The target is steroid delta-isomerase from Nocardioides.

Target sequence: MGASRETILETIQKYVDLVATGSSADVVALYADGATLEDPVGSDVLTTREQIASFYGTLDGLEQSGRLLFARVAGNEAAFSFELATKAGDQTFTLAPIDVMTFDDDGRITSMRAFWSGEDMAVS

Starting nanobody, numbered sequentially rather than by an antibody scheme: QVQLVESGGGLVQAGGSLRLSCAASGSTSRIVGMGWYRQAPGKQREVVATSTSNGTTDYADSVKGRFTISRDNDKNTVDLQMNNLKPEDTADYYCRAVKWTSSVNLYEYWGQGTQVTVSS

In silico complex, binder last:
Amino acid sequence: MGASRETILETIQKYVDLVATGSSADVVALYADGATLEDPVGSDVLTTREQIASFYGTLDGLEQSGRLLFARVAGNEAAFSFELATKAGDQTFTLAPIDVMTFDDDGRITSMRAFWSGEDMAVS
Amino acid sequence: QVQLVESGGGLVQAGGSLRLSCAASGSTSRIVGMGWYRQAPGKQREVVATSTSNGTTDYADSVKGRFTISRDNDKNTVDLQMNNLKPEDTADYYCRAVKWTSSVNLYEYWGQGTQVTVSS
């Protein structure tokens, strides 16, 4: 019995909100034990909770805003995109990656792969 | 880690020219922007010129038409050609690079600076 579509969509929205304005610890709490993280796709895959916590820990101190653009759920998997805007000095830098996630029966993230490259970056 | 090294500063007479150069080394993939900032004694640091990886440039009003920023994305360098220099341009000039370190993390890197003195 997998997580419901509603639970998966709630987790996705929570992820976007927490990445933008929450604490890194709250983002890490969305992940299941034994989960993997590959961001961007093609980089080293993180396989421990300690690695995932270190990865998100750099969020604490950034001034960001985010919004979910679209999501597609299929079984216990989803693909979604969100727009993240991060302030650095007098500029705002924007990225809208496409994330692909899998979920366990409780709706926790078991894998995350983020699709983006330098050509996807914007500034204003 | 990204390390930035500025060069090209010095003493020049008003009306003269200087070219500043900044080289990024280390983990330089996904640098989205590079630029030049300056700080005169007793003043706040201010933007001079910026260049993004997609080719967009921007200039402070006080330097438009006199300064030109150029960026080489393959070499991760950014140069500032400064023409028709004025005493008011006297400052420490700093290189800045901005990098997406992941889909959710953005980092700023700064160089040590290079001094430009414009004498009247």
């Amino acid at each position: 019995m997998g997580a419901s579509r509603e639970t998966i969509l709630e987790t996705i929205q929570k992820y976007v909100d927490l990445v933008a304005t929450g604490s890194s610890a709250d983002v890490v709490a969305l992940y299941a034990d034994g989960a993997t993280l590959e961001d961007p796709v093609g980089s080293d895959v993180l396989t421990t909770r300690e690695q995932i916590a270190s990865f998100y820990g750099t969020l604490d101190g950034l001034e960001q805003s985010g919004r979910l653009l679209f999501a597609r759920v299929a079984g216990n998997e989803a693909a979604f995109s969100f727009e993240l805007a991060t302030k650095a000095g007098d500029q705002t830098f924007t990225l809208a990656p496409i994330d692909v996630m899998t979920f366990d029966d409780d709706g926790r993230i078991t894998s995350m792969r983020a699709f983006w490259s330098g050509e996807d970056m914007a500034v204003s | 880690q990204v390390q930035l090294v500025e060069s090209g500063g010095g003493l020049v007479q008003a009306g003269g020219s200087l070219r500043l150069s900044c080289a990024a080394s280390g983990s330089t993939s996904r640098i989205v922007g590079m630029g030049w900032y300056r700080q005169a004694p007793g003043k706040q640091r201010e933007v001079v010129a910026t260049s993004t990886s997609n080719g967009t440039t921007d200039y402070a009003d006080s330097v438009k038409g006199r300064f030109t920023i150029s960026r080489d994305n393959d070499k991760n360098t950014v140069d500032l050609q400064m023409n028709n220099l004025k005493p008011e341009d006297t400052a420490d000039y700093y290189c800045r690079a901005v990098k997406w370190t992941s889909s959710v993390n953005l980092y700023e890197y700064w160089g040590q600076g290079t001094q430009v003195t414009v004498s009247s």

The structures and binding effects described here, however plausible, are computed predictions and not measurements.

If the binder takes on W100R and V104I, both in CDR3, its engagement with the target will likely be enhanced. Ile104 keeps valine's contacts with target Val19, Tyr56, Leu59 and Leu84, and also reaches Phe55. Arg100 stays against target Leu95 and Trp116 but gives up tryptophan's contacts with Phe93, Thr94 and Met121. Better filling of a hydrophobic pocket may explain the gain, though neither change is tested alone. This candidate becomes the baseline.

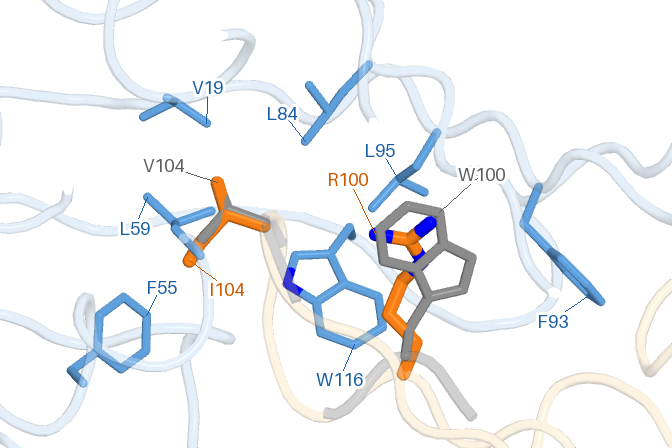
V104I and W100R, with old side chains in gray, new ones in orange, and target residues including Phe55, Leu95 and Trp116 in blue. Here and below, any dashes link polar atoms that lie close in one sampled model; the discussion ignores those that don't recur across predictions.

Compared with the baseline, the binder carrying R30Y, G33L and S53Y shows a gain in predicted affinity. In CDR1, Tyr30 retains target Pro40 and Trp116 and extends to Ser117 and Gly118, while Leu33 meets Gln91 and Phe93 where glycine had no lasting contact. In CDR2, Tyr53 trades serine's hydrogen bond to the target's Gly118 backbone for packing against Gly118 and Met121. Broader surface coverage is a plausible shared cause, and all three changes carry forward.

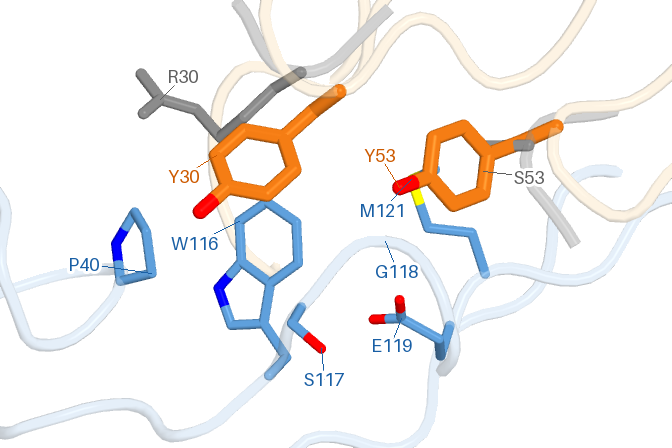
R30Y and S53Y beside target Pro40, Trp116, Gly118 and Met121.

V32A likely makes the nanobody a tighter binder than the baseline. The smaller CDR1 side chain still touches target Phe93 and Met121. Elsewhere, binder Asn54 and Asn105 gain hydrogen bonds to the backbones of target Glu119 and Phe55, respectively, although Asn105 loses its packing against Thr58. Trimming the branched valine may let the loops settle more favorably. Ala32 joins the baseline.

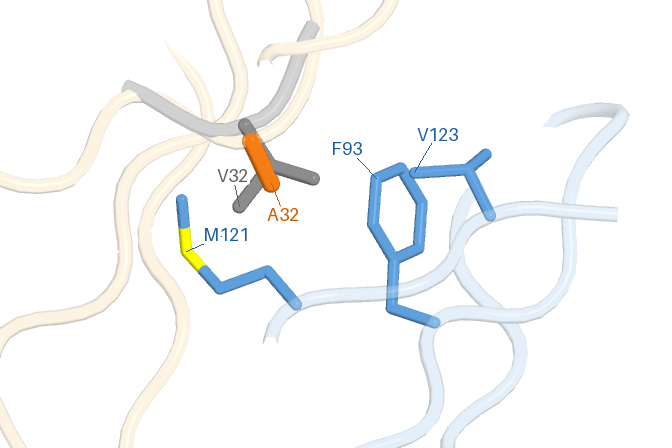
V32A with target Phe93, Met121 and Val123.

As I read the prediction, N54V, T101F and N105W together are a non-event for binding. In CDR2, Val54 rests against target Glu119 in place of asparagine's hydrogen bonds to the Glu119 and Met121 backbones. In CDR3, Trp105 exchanges hydrogen bonds with target Phe55 and Thr58 for packing against Thr58 and Leu62, and Phe101 remains as peripheral as threonine was. New packing may offset the lost polar contacts. The baseline stays.

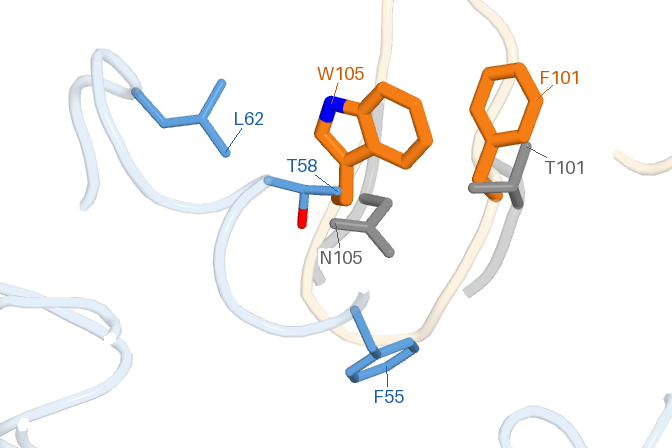
N105W and T101F, shown with target Phe55, Thr58 and Leu62.

If S102H, S103Y and Y107D are introduced into CDR3, binding is expected to weaken. Binder Ser103 hydrogen-bonds to target Asp39 and fits against Pro97 and Trp116. Tyrosine keeps the backbone bond to Asp39 but loses the side-chain one, reaching further to bond with target Tyr15 and Asp99. His102 adds a bond to the Asp39 backbone, and Asp107 loses a faint contact with target Thr58. Meanwhile, binder Ile104 leaves target Leu84 and binder Asn105 loses its hydrogen bonds, suggesting that added bulk displaces the loop. None of these changes is kept.

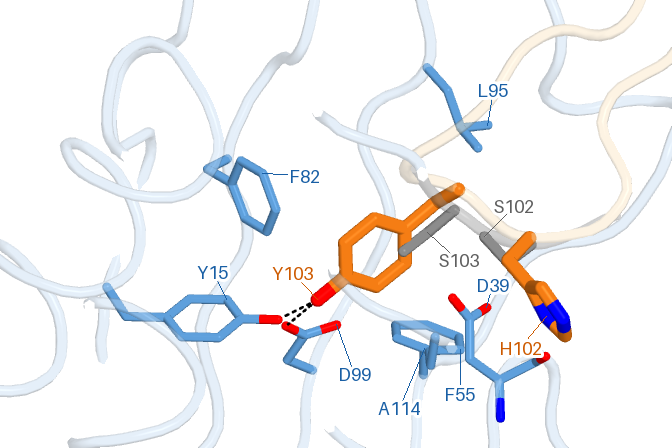
S103Y and S102H among target Tyr15, Asp39, Phe55, Phe82 and Asp99.

With Y30M and T50L, the binder's engagement with the target will likely be preserved. Met30 holds on to target Trp116, Ser117 and Gly118, but not Pro40 or Met121, both of which tyrosine touches in the current baseline. In CDR2, Leu50 turns a glancing contact with target Gln91 into a fuller one. These shifts may cancel, or each may matter little. The baseline is unchanged.

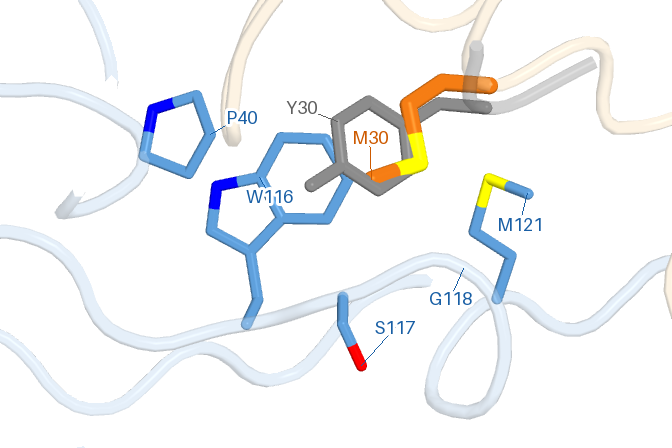
Y30M with target Pro40, Trp116, Ser117, Gly118 and Met121.

Relative to the baseline, the candidate carrying S102D shows essentially no change in computed affinity. Like serine, Asp102 lies against target Asp39 and Phe55, but it brings a negative charge close to that of Asp39. Binder Ile104 also loses contact with target Tyr56 and Leu84. Both effects look unfavorable, so the contacts do not explain the neutral result. Ser102 stays.

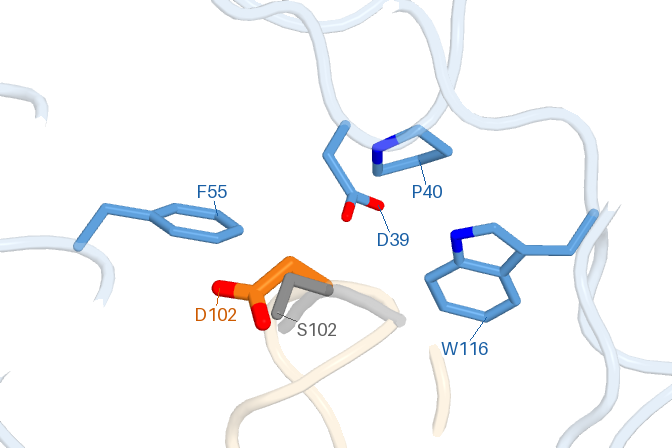
S102D near target Asp39, Pro40, Phe55 and Trp116.

T52F and S103F likely make the nanobody a far looser binder than the baseline. Phe52 in CDR2 touches target Val123, as threonine did. Phe103 pushes in among target Tyr15, Phe82, Met112 and their neighbors, but cannot supply serine's side-chain hydrogen bond to Asp39. Binder Asn54 also loses its hydrogen bonds, and binder Leu33 parts from target Gln91. A ring at 103 again accompanies a loss, perhaps through crowding and an unsatisfied Asp39, although T52F may contribute. The pair is dropped.

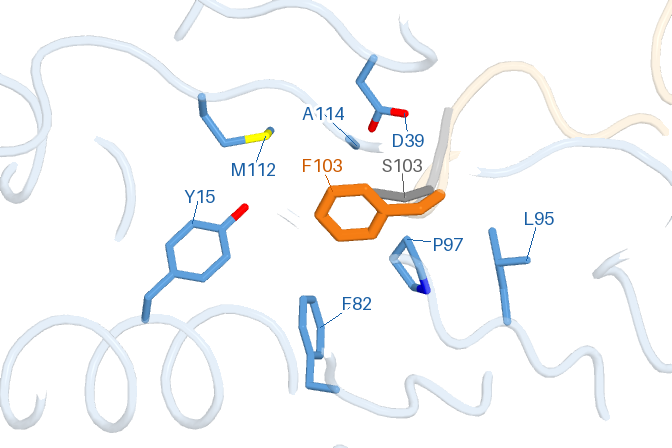
S103F among target Tyr15, Asp39, Phe82, Pro97 and Met112.

The way I see it, Y30F with R100P is a predicted loss for binding. Phe30 shifts to target Gly118 and Glu119, leaving Pro40, Trp116, Ser117 and Met121. Pro100 keeps target Trp116 and Met121 but loses Leu95, and binder Tyr53 comes away from Gly118 and Met121. Proline restricts the backbone, so it may reshape CDR3 and disturb the adjacent loops. Neither change carries forward.

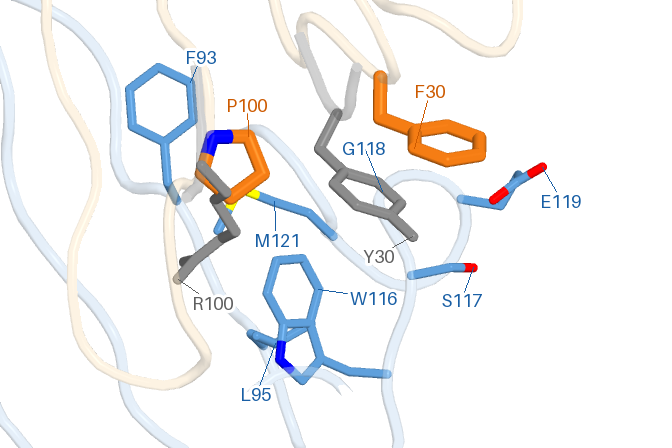
Y30F and R100P with target Leu95, Trp116, Gly118, Glu119 and Met121.

If Y30F is introduced with N54Q instead, modelled binding stays about the same. Here Phe30 keeps all of tyrosine's partners except target Met121, and Gln54 reproduces asparagine's hydrogen bonds to the target's Glu119 and Met121 backbones. The tyrosine hydroxyl thus seems dispensable, which points to proline as the likelier cause of the previous loss. The baseline holds.

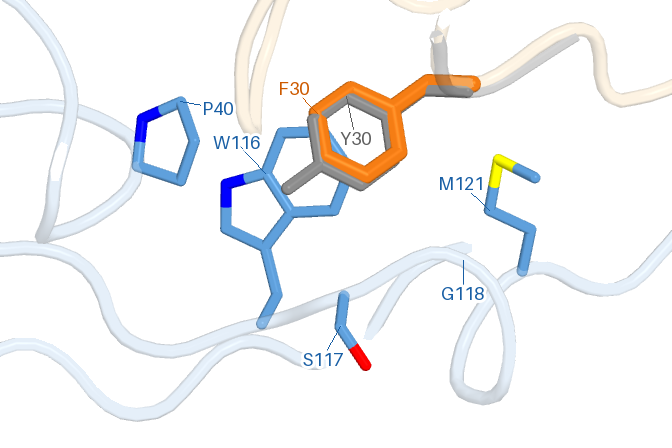
Y30F beside target Pro40, Trp116, Ser117, Gly118 and Met121.

If the binder takes on L33Q and I104F, its engagement will likely be impaired. Gln33 hydrogen-bonds to target Gln91, which leucine simply lay against, and touches Phe93 and Val123. Phe104 retains target Phe55, Tyr56 and Leu59 but loses Val19 and Leu84, as though a flat ring fits this pocket less well than a branched chain. Hydrogen bonds from binder Asn54 to target Met121 and binder Arg96 to target Ala88 also disappear. Either change could be responsible, and both are set aside.

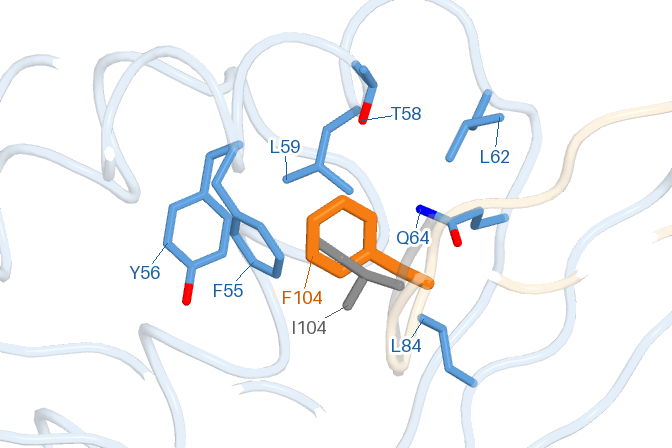
I104F with target Phe55, Tyr56, Leu59 and Leu84.

In comparison to the baseline, the binder carrying T50I shows about the same predicted affinity. Ile50 makes real contact with target Gln91, which threonine only grazes. As with leucine earlier, extra hydrophobic surface against this polar residue seems to add little. Thr50 is retained.

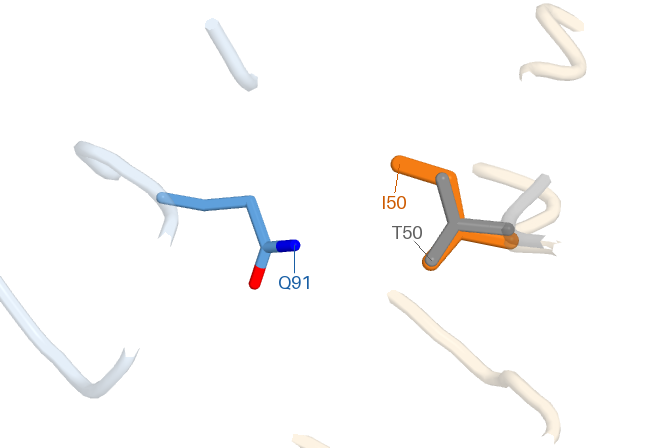
T50I next to target Gln91.

R96T and R100M, both in CDR3, likely make this candidate a looser binder than the baseline. Arg96 hydrogen-bonds to the target's Ala88 backbone and to Gln91, whereas the much shorter threonine finds no stable partner. Met100 covers the same target residues as arginine: Leu95, Trp116 and Met121. The lost Arg96 bonds are therefore the more plausible cause, though the pair is not separated and contacts also shift at binder Ile104 and Asn105. Both arginines stay.

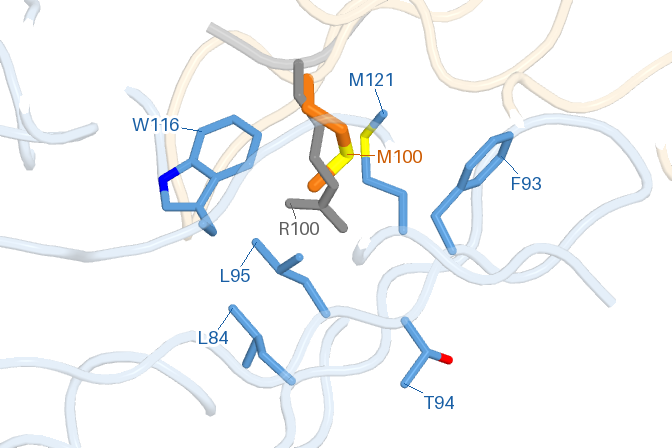
R100M with target Phe93, Leu95, Trp116 and Met121.

I read V98G as a non-event for predicted binding. Removing this CDR3 side chain nearly erases its contact with target Phe93. Binder Glu108 now meets target Ala88, and binder Asn105 gains packing against target Thr58 while losing its bond to Phe55. These adjustments may compensate, or other binder residues may already cover Phe93 well enough. The baseline keeps Val98.

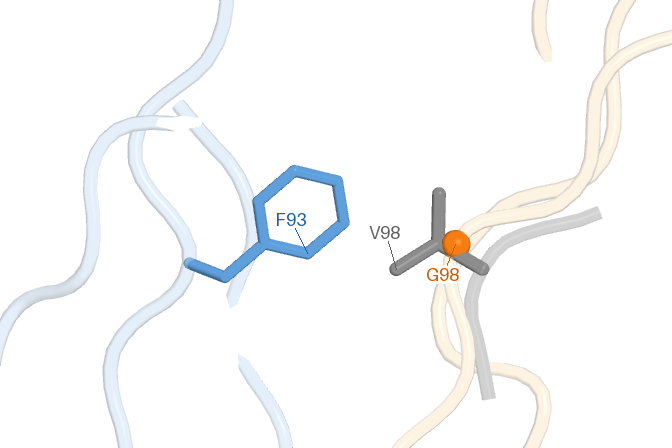
V98G next to target Phe93.

If Y30N, I104V and N105G are introduced, binding is expected to stay about the same. Asn30 still touches target Trp116 and Met121 and adds a hydrogen bond to the Gly118 backbone. Val104 remains in the target's hydrophobic pocket, losing Phe55 but meeting Phe82. Gly105 gives up the hydrogen bonds to target Phe55 and Thr58, which again appear dispensable, at least in combination. The candidate is not adopted.

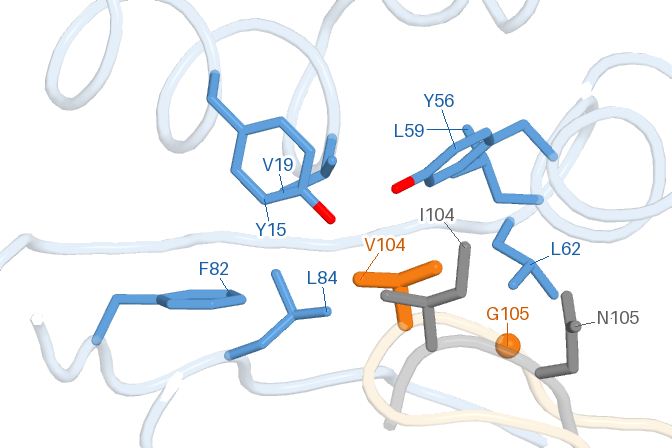
I104V and N105G among target Val19, Tyr56, Leu59, Leu62, Phe82 and Leu84.

With Y30G, the binder's engagement with the target will likely be impaired. Tyrosine spans target Pro40, Trp116, Ser117, Gly118 and Met121, while glycine only brushes Met121. Binder Asn54 also loses its bond to target Glu119, and binder Ser103 its contact with target Trp116. Since methionine, phenylalanine and asparagine each appear here in a neutral candidate, the position seems to need a side chain covering this patch, though not necessarily a ring. Tyr30 stays.

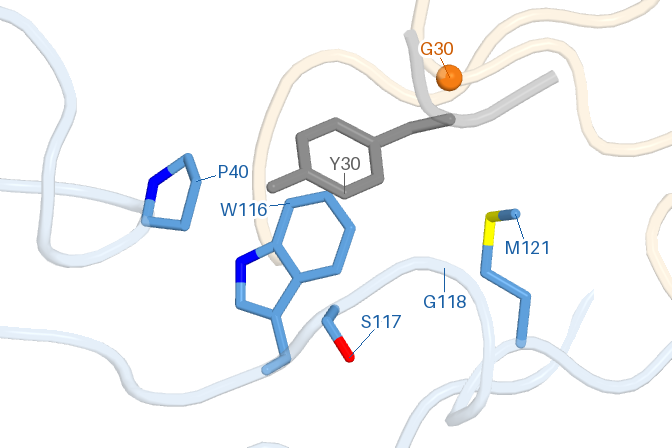
Y30G with target Pro40, Trp116, Ser117, Gly118 and Met121.

The best design overall carries R30Y, V32A, G33L, S53Y, W100R and V104I. It is predicted to bind far better than the starting nanobody, and its interface is modelled with confidence.

Final sequence: QVQLVESGGGLVQAGGSLRLSCAASGSTSYIALMGWYRQAPGKQREVVATSTYNGTTDYADSVKGRFTISRDNDKNTVDLQMNNLKPEDTADYYCRAVKRTSSINLYEYWGQGTQVTVSS

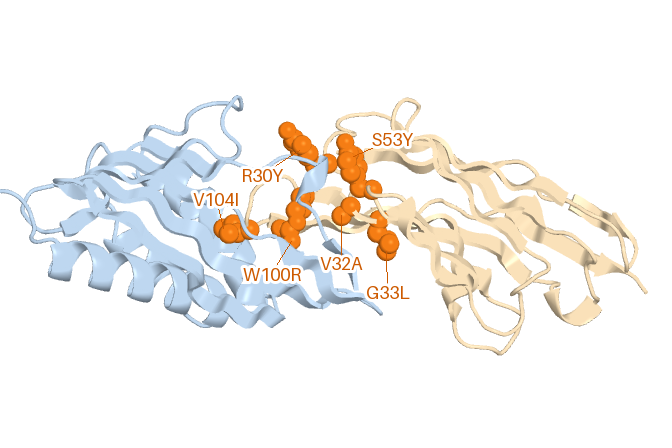
The whole final complex, with the target in pale blue, the binder in pale orange, and side chains that differ from the start as orange spheres.

The predictions favor a binder whose CDR3 fits the target's pocket without crowding it. That means a small hydrogen-bonding serine at 103 facing target Asp39, and a branched aliphatic residue at 104 among target Val19, Tyr56, Leu59 and Leu84. They also favor arginine at 96 to reach target Ala88 and Gln91, and a long side chain at 100 lying along Leu95 and Trp116.

In the other loops, the preferred design has a side chain at 30 covering the target's Trp116 patch, and alanine rather than valine at 32, the only gain traced to a single change. Leu33 against target Gln91 and Phe93, and Tyr53 against Gly118 and Met121, belong to a favorable combination. Binder positions 50, 54, 98, 101, 102 and 105 each accept some substitution with no clear predicted benefit.

The predictions argue against glycine at 30 and, with the caution that these come alongside other changes, aromatic rings at 103 or 104, proline at 100 and the loss of Arg96. A larger side chain that touches more of the target does not necessarily help, particularly when contacts elsewhere in the interface give way.